# Substitutions in an antibody Fv against dipteran thioredoxin

The target is thioredoxin from Diptera: MVYTVTSKSDFDQQLENAGDKLVVVDFFATWCGPCKMIAPRLQELSNEYADKIVVIKVDVDECEDVAMEYNISSMPTFLFIKKKQELEKFAGANAEKLLATIQKHA

The starting Fv, numbered sequentially along each chain: VH: EVQLVQSGAEVKKPGSSVKVSCKASGGNFRTYLISWVRQAPGQGLEWMGGIFPLFGSANYAQKFQGRVTITADESTSTAYMELSSLRSEDTAVYYCARSNPLDFQLLDSWGQGTLVTVSS VL: NFMLTQPHSVSESPGKTVTISCTRSSGSIRRSDVYWYQQRPGSAPTTVIYRNDERPSGVPDRFSGSIDSSSNSASLTISGLKTEDEADYYCQSLDFKAPSFVFGGGTKLTVL

Backbone model:
């Protein structure tokens, strides 16, 4: 399931709700073409790894505080968290790296 | 490798319009952000606007809103920039530039530039 | 909307080091990555630094970029200056909300 958070408190709640699952965070902006292009692949991976991952999206303009907290400065950026601990972060719409990173930590 | 080839230099009268083309080869035209950046003689770079051809919508710098139209033709892999109501201060080299496919903030391929001269 | 301010010109001798600043007028410099372009007369710009501090393939390691939150600026540093480095340099950042690509005013580097 892919869920777009509405606030920092919503973001924190989603991290809490994920339990032991890998949280894949997609930081995006609405004008970002590569963000739009990778979204279908992210949805596919969310479904394929539903037992192991939770996918959430953060609009950097709507949730500036979350973006600043994790030092997000380019789009898309993918952040990988488990039990509230950051495992990995990379920028760019790299679908192969996205899959590989999910497989590594899931 | 992506190559961007622009149409040739133009001389225009004040009040007229100019349409500059930018033909892309290599890569997937639909998925790139194609931007238009101009540079007046002796001046800096100025972003005018850009388009993602796959989505068909363009965004424009506020300064040019209402005077610039940016379009893309996927069948010919060509982007166009049309600037209307030309004035002498619109004399500039007009570049098209493609964003990097993995980092759309980076303008990593540039056309050769098109000189547009506006004179009476 | 924010502006990026660069010095109009800088100069330095071959073999020395020069730093070109790029100061953001509003909002944090950390909100959007900074990109640096080199432009020689009569040519289109080419990238020398992307994502604040990374070099494209083919750009010498004497080119480096950095960010300073306290001065709200980015810097391009060129060490071991060569006469071939003489060019105009532009910083650029993206305003995601506008949206707009924002360029600095440019800095003419002279190597004496």
């Amino acid at each position: 399931m892919v869920y777009t958070v509405t606030s920092k408190s919503d973001f924190d709640q989603q991290l809490e709700n994920a339990g032991d699952k890998l949280v894949v965070v997609d930081f995006f902006a609405t004008w970002c073409g590569p963000c739009k292009m990778i979204a279908p692949r992210l949805q596919e991976l969310s479904n394929e790894y539903a037992d192991k991952i939770v996918v959430i999206k953060v609009d950097v303009d709507e949730c500036e505080d979350v973006a600043m907290e994790y030092n997000i400065s380019s789009m898309p950026t993918f952040l990988f968290i488990k039990k509230k601990q950051e495992l990995e972060k990379f920028a760019g719409a790299n679908a192969e790296k996205l899959l590989a990173t999910i497989q590594k930590h899931a | 490798e992506v190559q961007l080839v622009q149409s040739g230099a133009e001389v225009k009268k004040p009040g007229s319009s100019v349409k500059v083309s930018c033909k892309a080869s290599g890569g997937n035209f639909r998925t790139y952000l194609i931007s238009w950046v101009r540079q007046a003689p002796g001046q800096g770079l100025e972003w005018m606007g850009g388009i993602f051809p796959l989505f068909g919508s363009a965004n424009y710098a506020q300064k040019f809103q209402g005077r610039v139209t940016i379009t893309a033709d996927e069948s010919t892999s060509t982007a166009y920039m049309e600037l209307s109501s030309l004035r002498s201060e619109d004399t500039a080299v007009y570049y098209c530039a493609r964003s990097n496919p993995l980092d759309f903030q980076l303008l990593d391929s540039w056309g050769q530039g098109t000189l547009v001269t506006v004179s009476s | 909307n924010f502006m990026l301010t660069q010095p109009h010109s800088v100069s330095e001798s071959p073999g020395k080091t020069v730093t070109i600043s790029c100061t953001r007028s509003s909002g944090s410099i950390r909100r959007s990555d900074v990109y640096w372009y080199q432009q020689r007369p009569g040519s289109a710009p080419t990238t020398v630094i992307y994502r604040n501090d990374e070099r494209p393939s083919g750009v010498p390691d004497r080119f480096s970029g950095s960010i300073d939150s306290s001065s709200n600026s980015a810097s391009l540093t060129i060490s071991g200056l060569k006469t071939e480095d003489e060019a105009d340099y532009y910083c650029q950042s993206l305003d995601f909300k506008a949206p707009s690509f924002v360029f600095g005013g440019g800095t003419k580097l002279t190597v004496l």

All structures and outcomes here are computed predictions, and none has been confirmed by experiment.

## Step 1: light S32 to Q

Swapped into the starting design, S to Q at light position 32 severely impairs predicted binding. The serine only grazes target S73, yet with glutamine the complex cannot be modelled reliably. A longer side chain may not fit here, though so faint a contact hardly explains the loss. The starting design remains the parent.

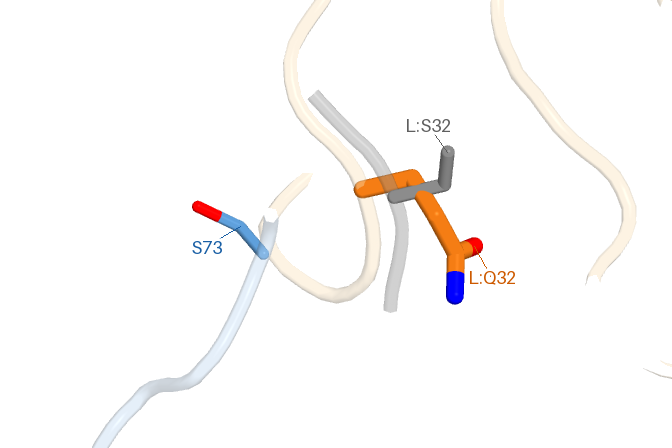
Light S to Q at position 32 beside target S73, with the old side chain gray, the new one orange and the target blue. Dashes in these pictures mark polar contacts in a single prediction; the discussion ignores those that don't recur across predictions.

## Step 2: heavy N59 to L, heavy Q105 to Y, light D33 to N

Together, N to L at heavy position 59, Q to Y at heavy 105 and D to N at light 33 appear to compromise modelled binding badly. In the parent, heavy N59 hydrogen-bonds to target W31, heavy Q105 to the backbone of target M75, and light D33 to target S73 and S74. The variant has no dependable placement, perhaps because this polar network is disturbed, and is dropped.

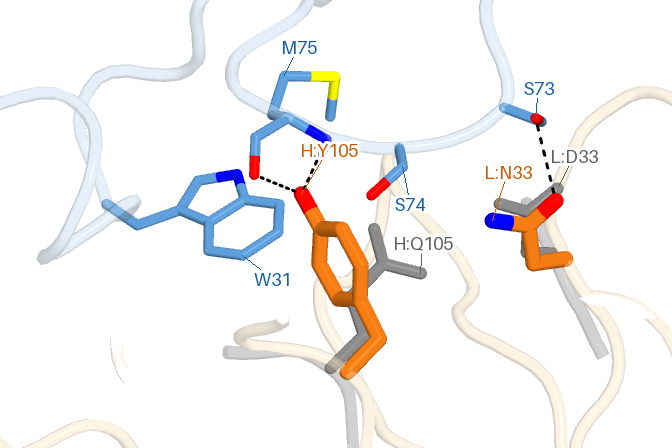
Heavy Q to Y at 105 and light D to N at 33, with target W31, S73, S74 and M75.

## Step 3: heavy F52 to R, light R31 to I, light S32 to R

The predicted affinity with F to R at heavy position 52, R to I at light 31 and S to R at light 32 falls far below the parent's. Heavy F52 lies against target W31, G33 and P34, an uncharged patch that probably suits arginine poorly. Isoleucine also cannot keep the salt bridge from light R31 to target E64. No trustworthy complex emerges, and the parent stays.

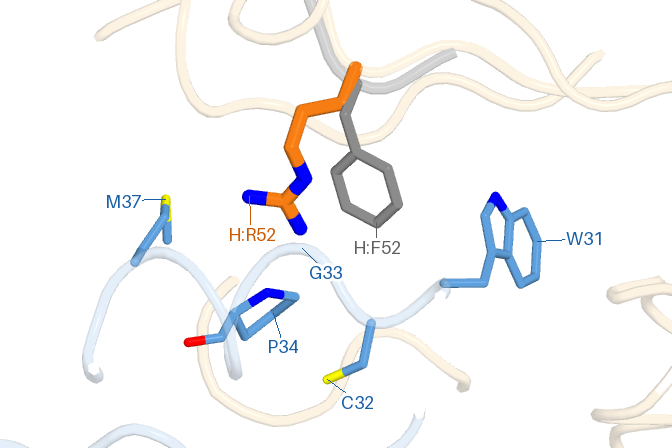
Heavy F to R at 52, overlaid on the parent's pose, with target W31, G33 and P34.

## Step 4: heavy L33 to K, heavy F52 to S, light R51 to L

Introducing L to K at heavy position 33, F to S at heavy 52 and R to L at light 51 sharply weakens predicted binding. Both original heavy residues rest on target W31, while light R51 only skims target A91 and G92. Stripping hydrophobic cover from the tryptophan is a plausible cause, but the variant's structure is too uncertain to tell. It is discarded.

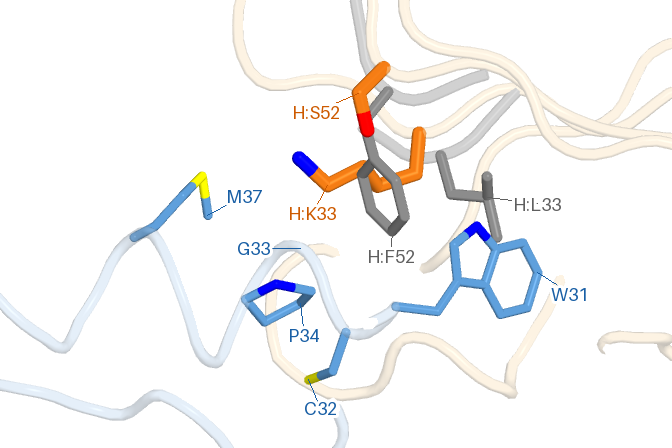
Heavy F to S at 52 and L to K at 33, overlaid on the parent's pose, with target W31, G33 and P34.

## Step 5: light D33 to S

D to S at light position 33 appears to boost modelled binding. Serine preserves the aspartate's hydrogen bonds to target S73 and S74, including the main-chain pairing, and adds one to the S73 backbone. Heavy Q105 now also bonds to that backbone, and light R30 to the backbone of target M68. The smaller, neutral side chain may let the loops settle closer. This variant becomes the parent.

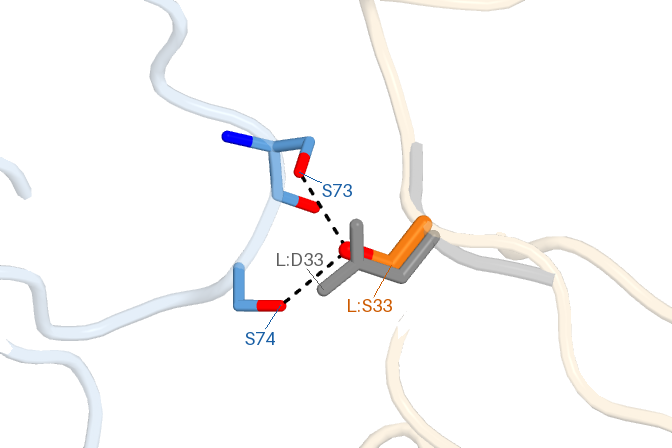
Light D to S at 33, with target S73 and S74.

## Step 6: light S33 to P, L94 to F, P99 to A

The computed affinity with S to P at light position 33, L to F at light 94 and P to A at light 99 trails the parent's by a wide margin. Light L94 and P99 both contact target W31. Proline at 33 has neither a hydroxyl nor a backbone NH, so it probably disrupts the bonding to target S73. The variant finds no convincing binding mode and is not kept.

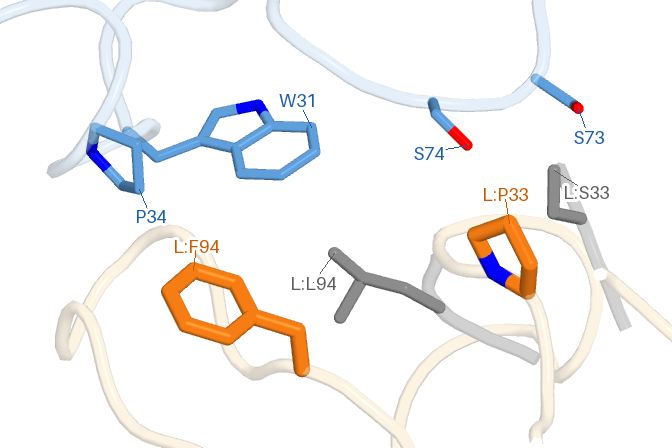
Light S to P at 33 and L to F at 94, with target W31, P34, S73 and S74.

## Step 7: heavy F55 to D, light S32 to N, light L94 to W

Placed in the parent, F to D at heavy position 55, S to N at light 32 and L to W at light 94 greatly impair predicted binding. Heavy D55 trades packing against target G33 and K36 for a salt bridge to K36. Light W94 still meets target W31, but heavy F52 and F104 lose it. An exposed charge pair may be poor compensation for nonpolar contact. The parent stands.

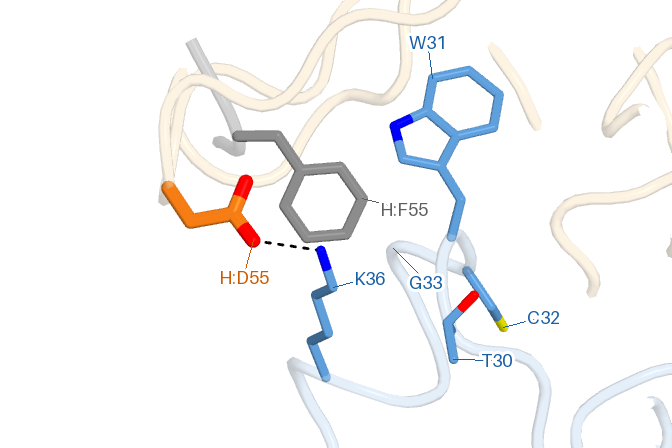
Heavy F to D at 55, with target W31, G33 and K36.

## Step 8: heavy Y32 to D, light S33 to D, light L94 to F

Combining Y to D at heavy position 32, S to D at light 33 and L to F at light 94 appears to strengthen modelled binding. Heavy 32 makes no lasting contact either way, light 33 reverts to its starting bonds, and light F94 takes over the leucine's contact with target W31. Heavy P101 gains target P34 and M37, while heavy F104 and light F101 lose W31. No single substitution can be credited, and all three carry forward.

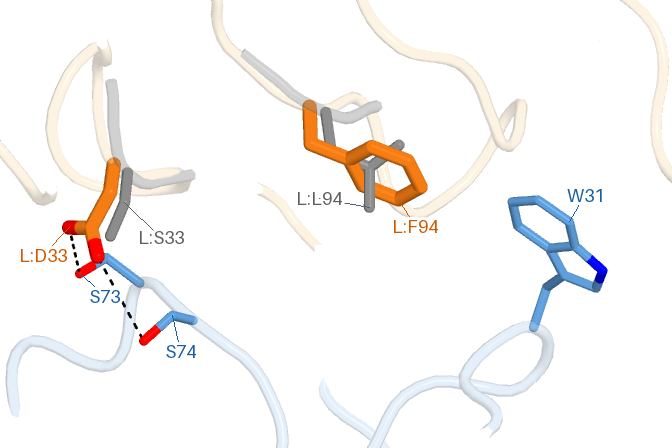
Light S to D at 33 and L to F at 94, with target W31, S73 and S74.

## Step 9: heavy F104 to Y

The predicted affinity conferred by F to Y at heavy position 104 roughly equals the parent's. Either ring sits against target C32, P34 and M75. The added hydroxyl finds no hydrogen-bond partner on the target, which suggests that the ring does the work. Phenylalanine is retained.

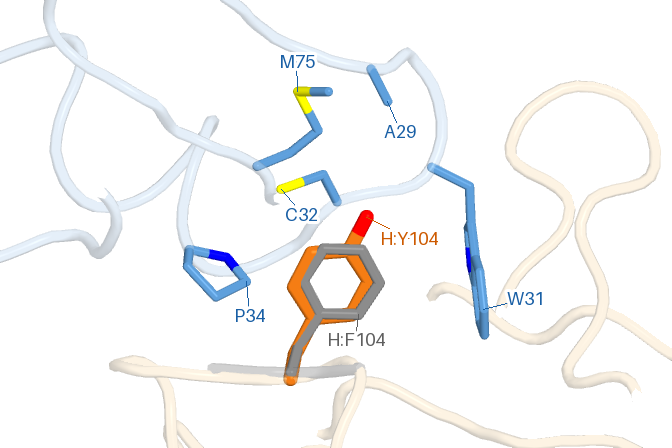
Heavy F to Y at 104, with target W31, C32, P34 and M75.

## Step 10: heavy F55 to V

Swapped into the parent, F to V at heavy position 55 impairs predicted binding. Phenylalanine spans target G33, K36 and M37, whereas valine seems too short to do more than brush this helix. Despite gains elsewhere, heavy L33, W47 and N59 also lose their packing against target W31. The substitution is dropped.

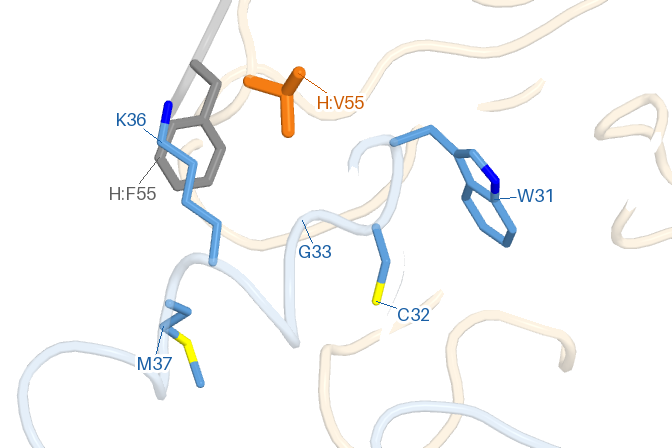
Heavy F to V at 55, with target W31, G33, K36 and M37.

## Step 11: heavy F55 to N, light S28 to Y, light R51 to M

F to N at heavy position 55, S to Y at light 28 and R to M at light 51 appear to compromise modelled binding severely. Heavy N55 keeps only a glancing contact with target K36. Light 28 touches target M68 as before, and light 51 loses its faint contacts. Losing the heavy 55 ring probably contributes, as it does with valine. The parent is unchanged.

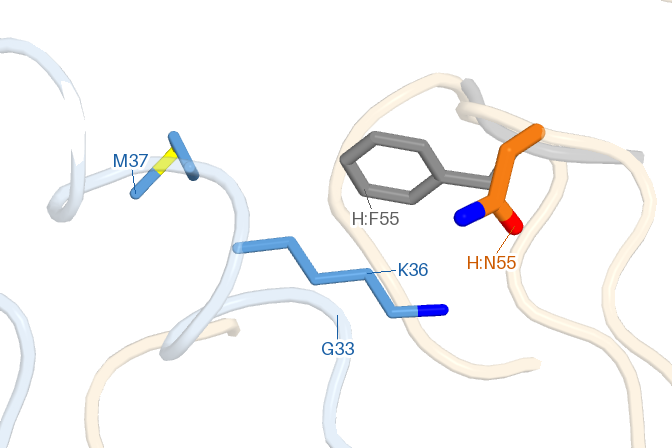
Heavy F to N at 55, with target G33, K36 and M37.

## Step 12: heavy P53 to V, N59 to F, N100 to T

The expected affinity with P to V at heavy position 53, N to F at heavy 59 and N to T at heavy 100 exceeds the parent's. None of the new residues contacts the target consistently, so the effect may come through loop shape. Heavy P101 gains a main-chain hydrogen bond with target A93. Heavy F104 and light F96 now meet target W31, while heavy positions 33, 47 and 59 release it. This variant becomes the parent.

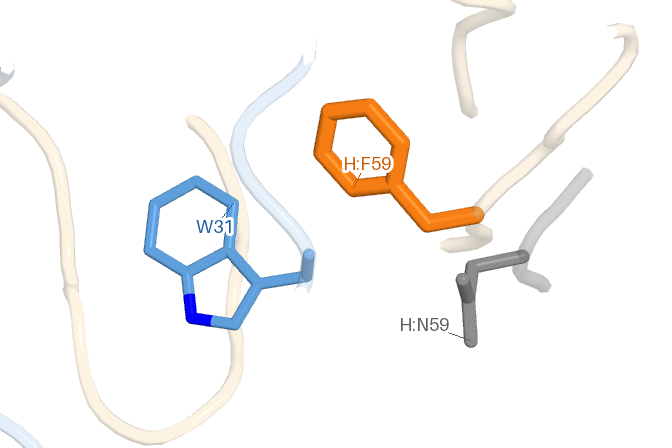
Heavy N to F at 59, with target W31.

## Step 13: heavy L102 to K

In the new parent, L to K at heavy position 102 weakens predicted binding. Leucine leans on target N94, but lysine only skims the target loop from A91 to N94. Its flexible, charged side chain forms no salt bridge and may prefer solvent. Leucine stays.

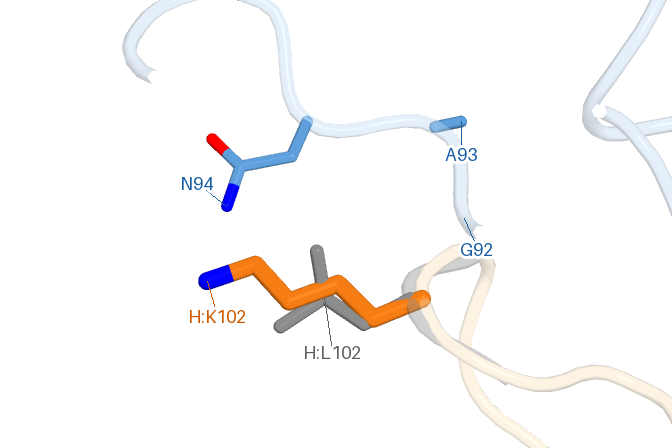
Heavy L to K at 102, with target G92, A93 and N94.

## Step 14: heavy F52 to V

F to V at heavy position 52 appears to damage modelled binding greatly. The parent's ring covers target G33 and P34, and with valine no reliable complex forms. Since valine is also nonpolar, this lone substitution suggests that the site needs the ring's reach or flat face. It is rejected.

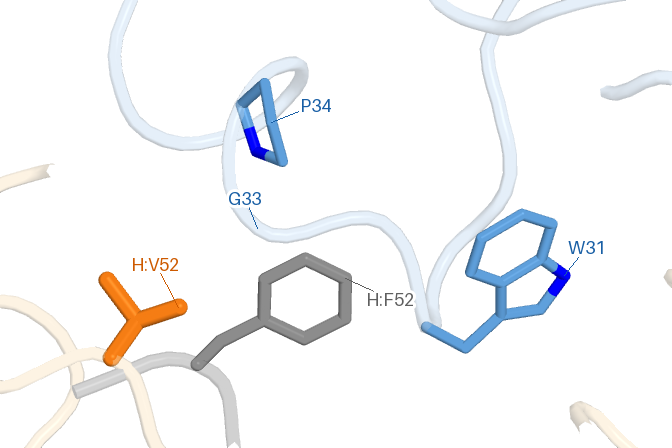
Heavy F to V at 52, with target W31, G33 and P34.

## Step 15: heavy F59 to N, light D33 to P, light F94 to L

The predicted affinity with F to N at heavy position 59, D to P at light 33 and F to L at light 94 lags far behind the parent's. Heavy N59 grazes target W31, and light L94 still rests on it. Proline touches target S73 but loses the hydrogen bonds, a likely contributor, and heavy Q105 slips off target S74. Nothing carries forward.

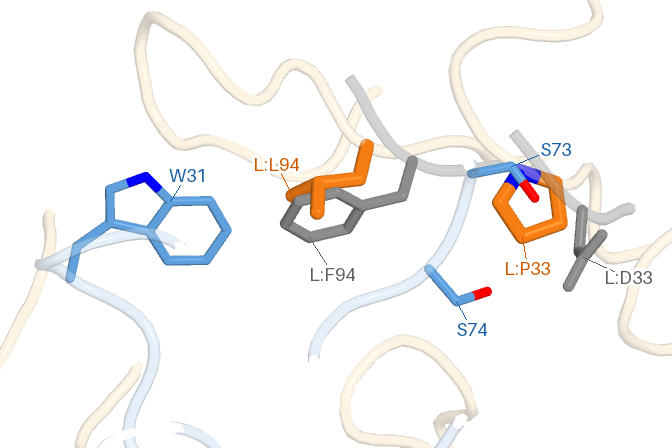
Light D to P at 33 and F to L at 94, with target W31, S73 and S74.

## Step 16: heavy L102 to I, heavy F104 to Y, light R30 to Q

Added to the parent, L to I at heavy position 102, F to Y at heavy 104 and R to Q at light 30 sharply reduce predicted binding. The variant cannot be placed with confidence. Tyrosine alone is about neutral in an earlier parent, so suspicion leans toward the altered branching beside target N94 or the arginine lost near target S73, though neither is isolated. The parent is kept.

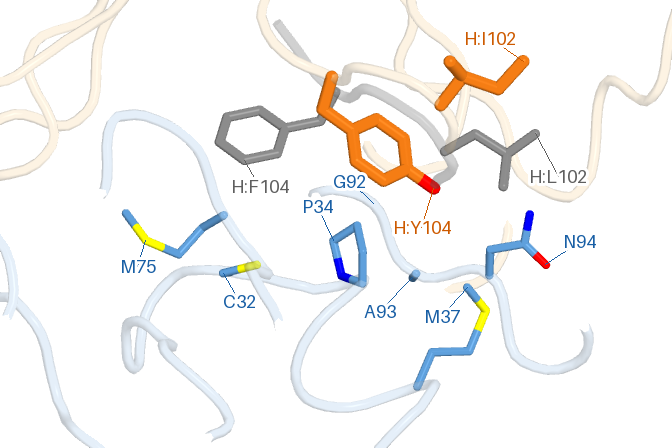
Heavy F to Y at 104 and L to I at 102, with target C32, P34, M75 and N94.

## Step 17: heavy F52 to L, L54 to M, Q105 to H

F to L at heavy position 52, L to M at heavy 54 and Q to H at heavy 105 appear to undermine modelled binding badly. In the parent, heavy L54 just reaches target M37 and heavy Q105 lies against target S74. The variant has no credible pose, as with earlier replacements of heavy F52, so the missing ring is a likely cause. It is set aside.

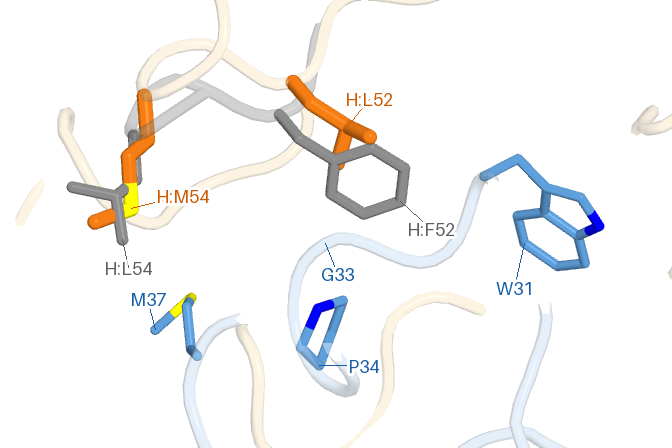
Heavy F to L at 52 and L to M at 54, with target G33, P34 and M37.

## Step 18: heavy Q105 to N, light R31 to Y, light R51 to A

The computed affinity with Q to N at heavy position 105, R to Y at light 31 and R to A at light 51 falls far short of the parent's. The shorter heavy N105 scarcely reaches target S74. Light Y31 keeps target M68 but loses the hydrogen bond to the target I72 backbone, and light A51 gives up target A91. Long polar side chains may be needed to span these gaps. The parent stays.

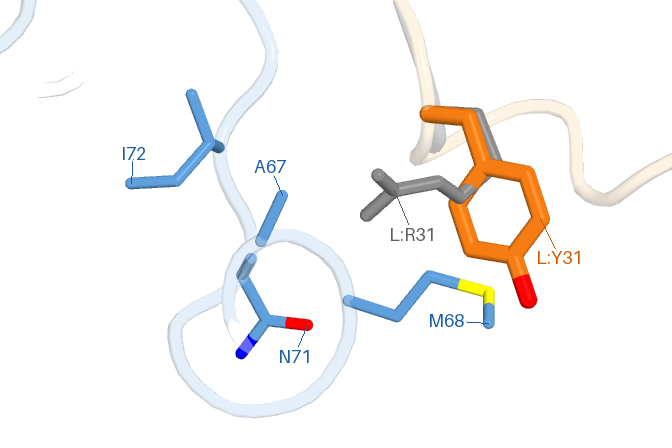
Light R to Y at 31, with target A67, M68, N71 and I72.

## The resulting design

The best design is the variant from step 12: VH: EVQLVQSGAEVKKPGSSVKVSCKASGGNFRTDLISWVRQAPGQGLEWMGGIFVLFGSAFYAQKFQGRVTITADESTSTAYMELSSLRSEDTAVYYCARSTPLDFQLLDSWGQGTLVTVSS VL: NFMLTQPHSVSESPGKTVTISCTRSSGSIRRSDVYWYQQRPGSAPTTVIYRNDERPSGVPDRFSGSIDSSSNSASLTISGLKTEDEADYYCQSFDFKAPSFVFGGGTKLTVL

It carries heavy Y to D at 32, P to V at 53, N to F at 59 and N to T at 100, plus light L to F at 94. Its interface is confidently modelled, and its predicted binding is far better than the starting design's.

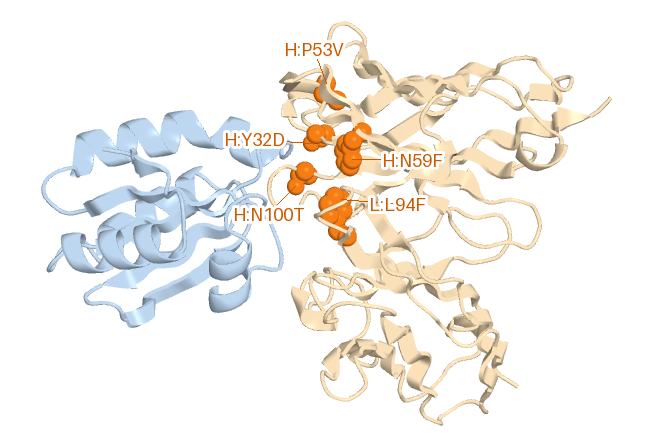
The final complex, with the target pale blue, the binder pale orange and side chains that differ from the start as orange spheres.

## What this target wants from a binder

The predictions favor aromatic and nonpolar cover over the target stretch from W31 to M37. Heavy F52 and F55 have the clearest support, since valine alone at either position is worse. Heavy 104 accepts F or Y against target C32, P34 and M75, while light F94, F96 and P99 surround target W31. Heavy P101 bonds to the target A93 backbone, and leucine is favored over lysine at heavy 102.

Around target S73 and S74, the predictions favor polar partners: glutamine at heavy 105 and a small hydrogen-bonding residue at light 33. Serine beats aspartate there in the only direct comparison, although the best design has aspartate. Light R31 and R51 reach the target backbone, and light K97 pairs with target E64.

The predictions argue against shrinking the rings at heavy 52 and 55 or enlarging light S32. Proline at light 33 also looks unfavorable, though it is tested only in combinations. Positions without direct contact are worth exploring, since both retained groups of substitutions include them.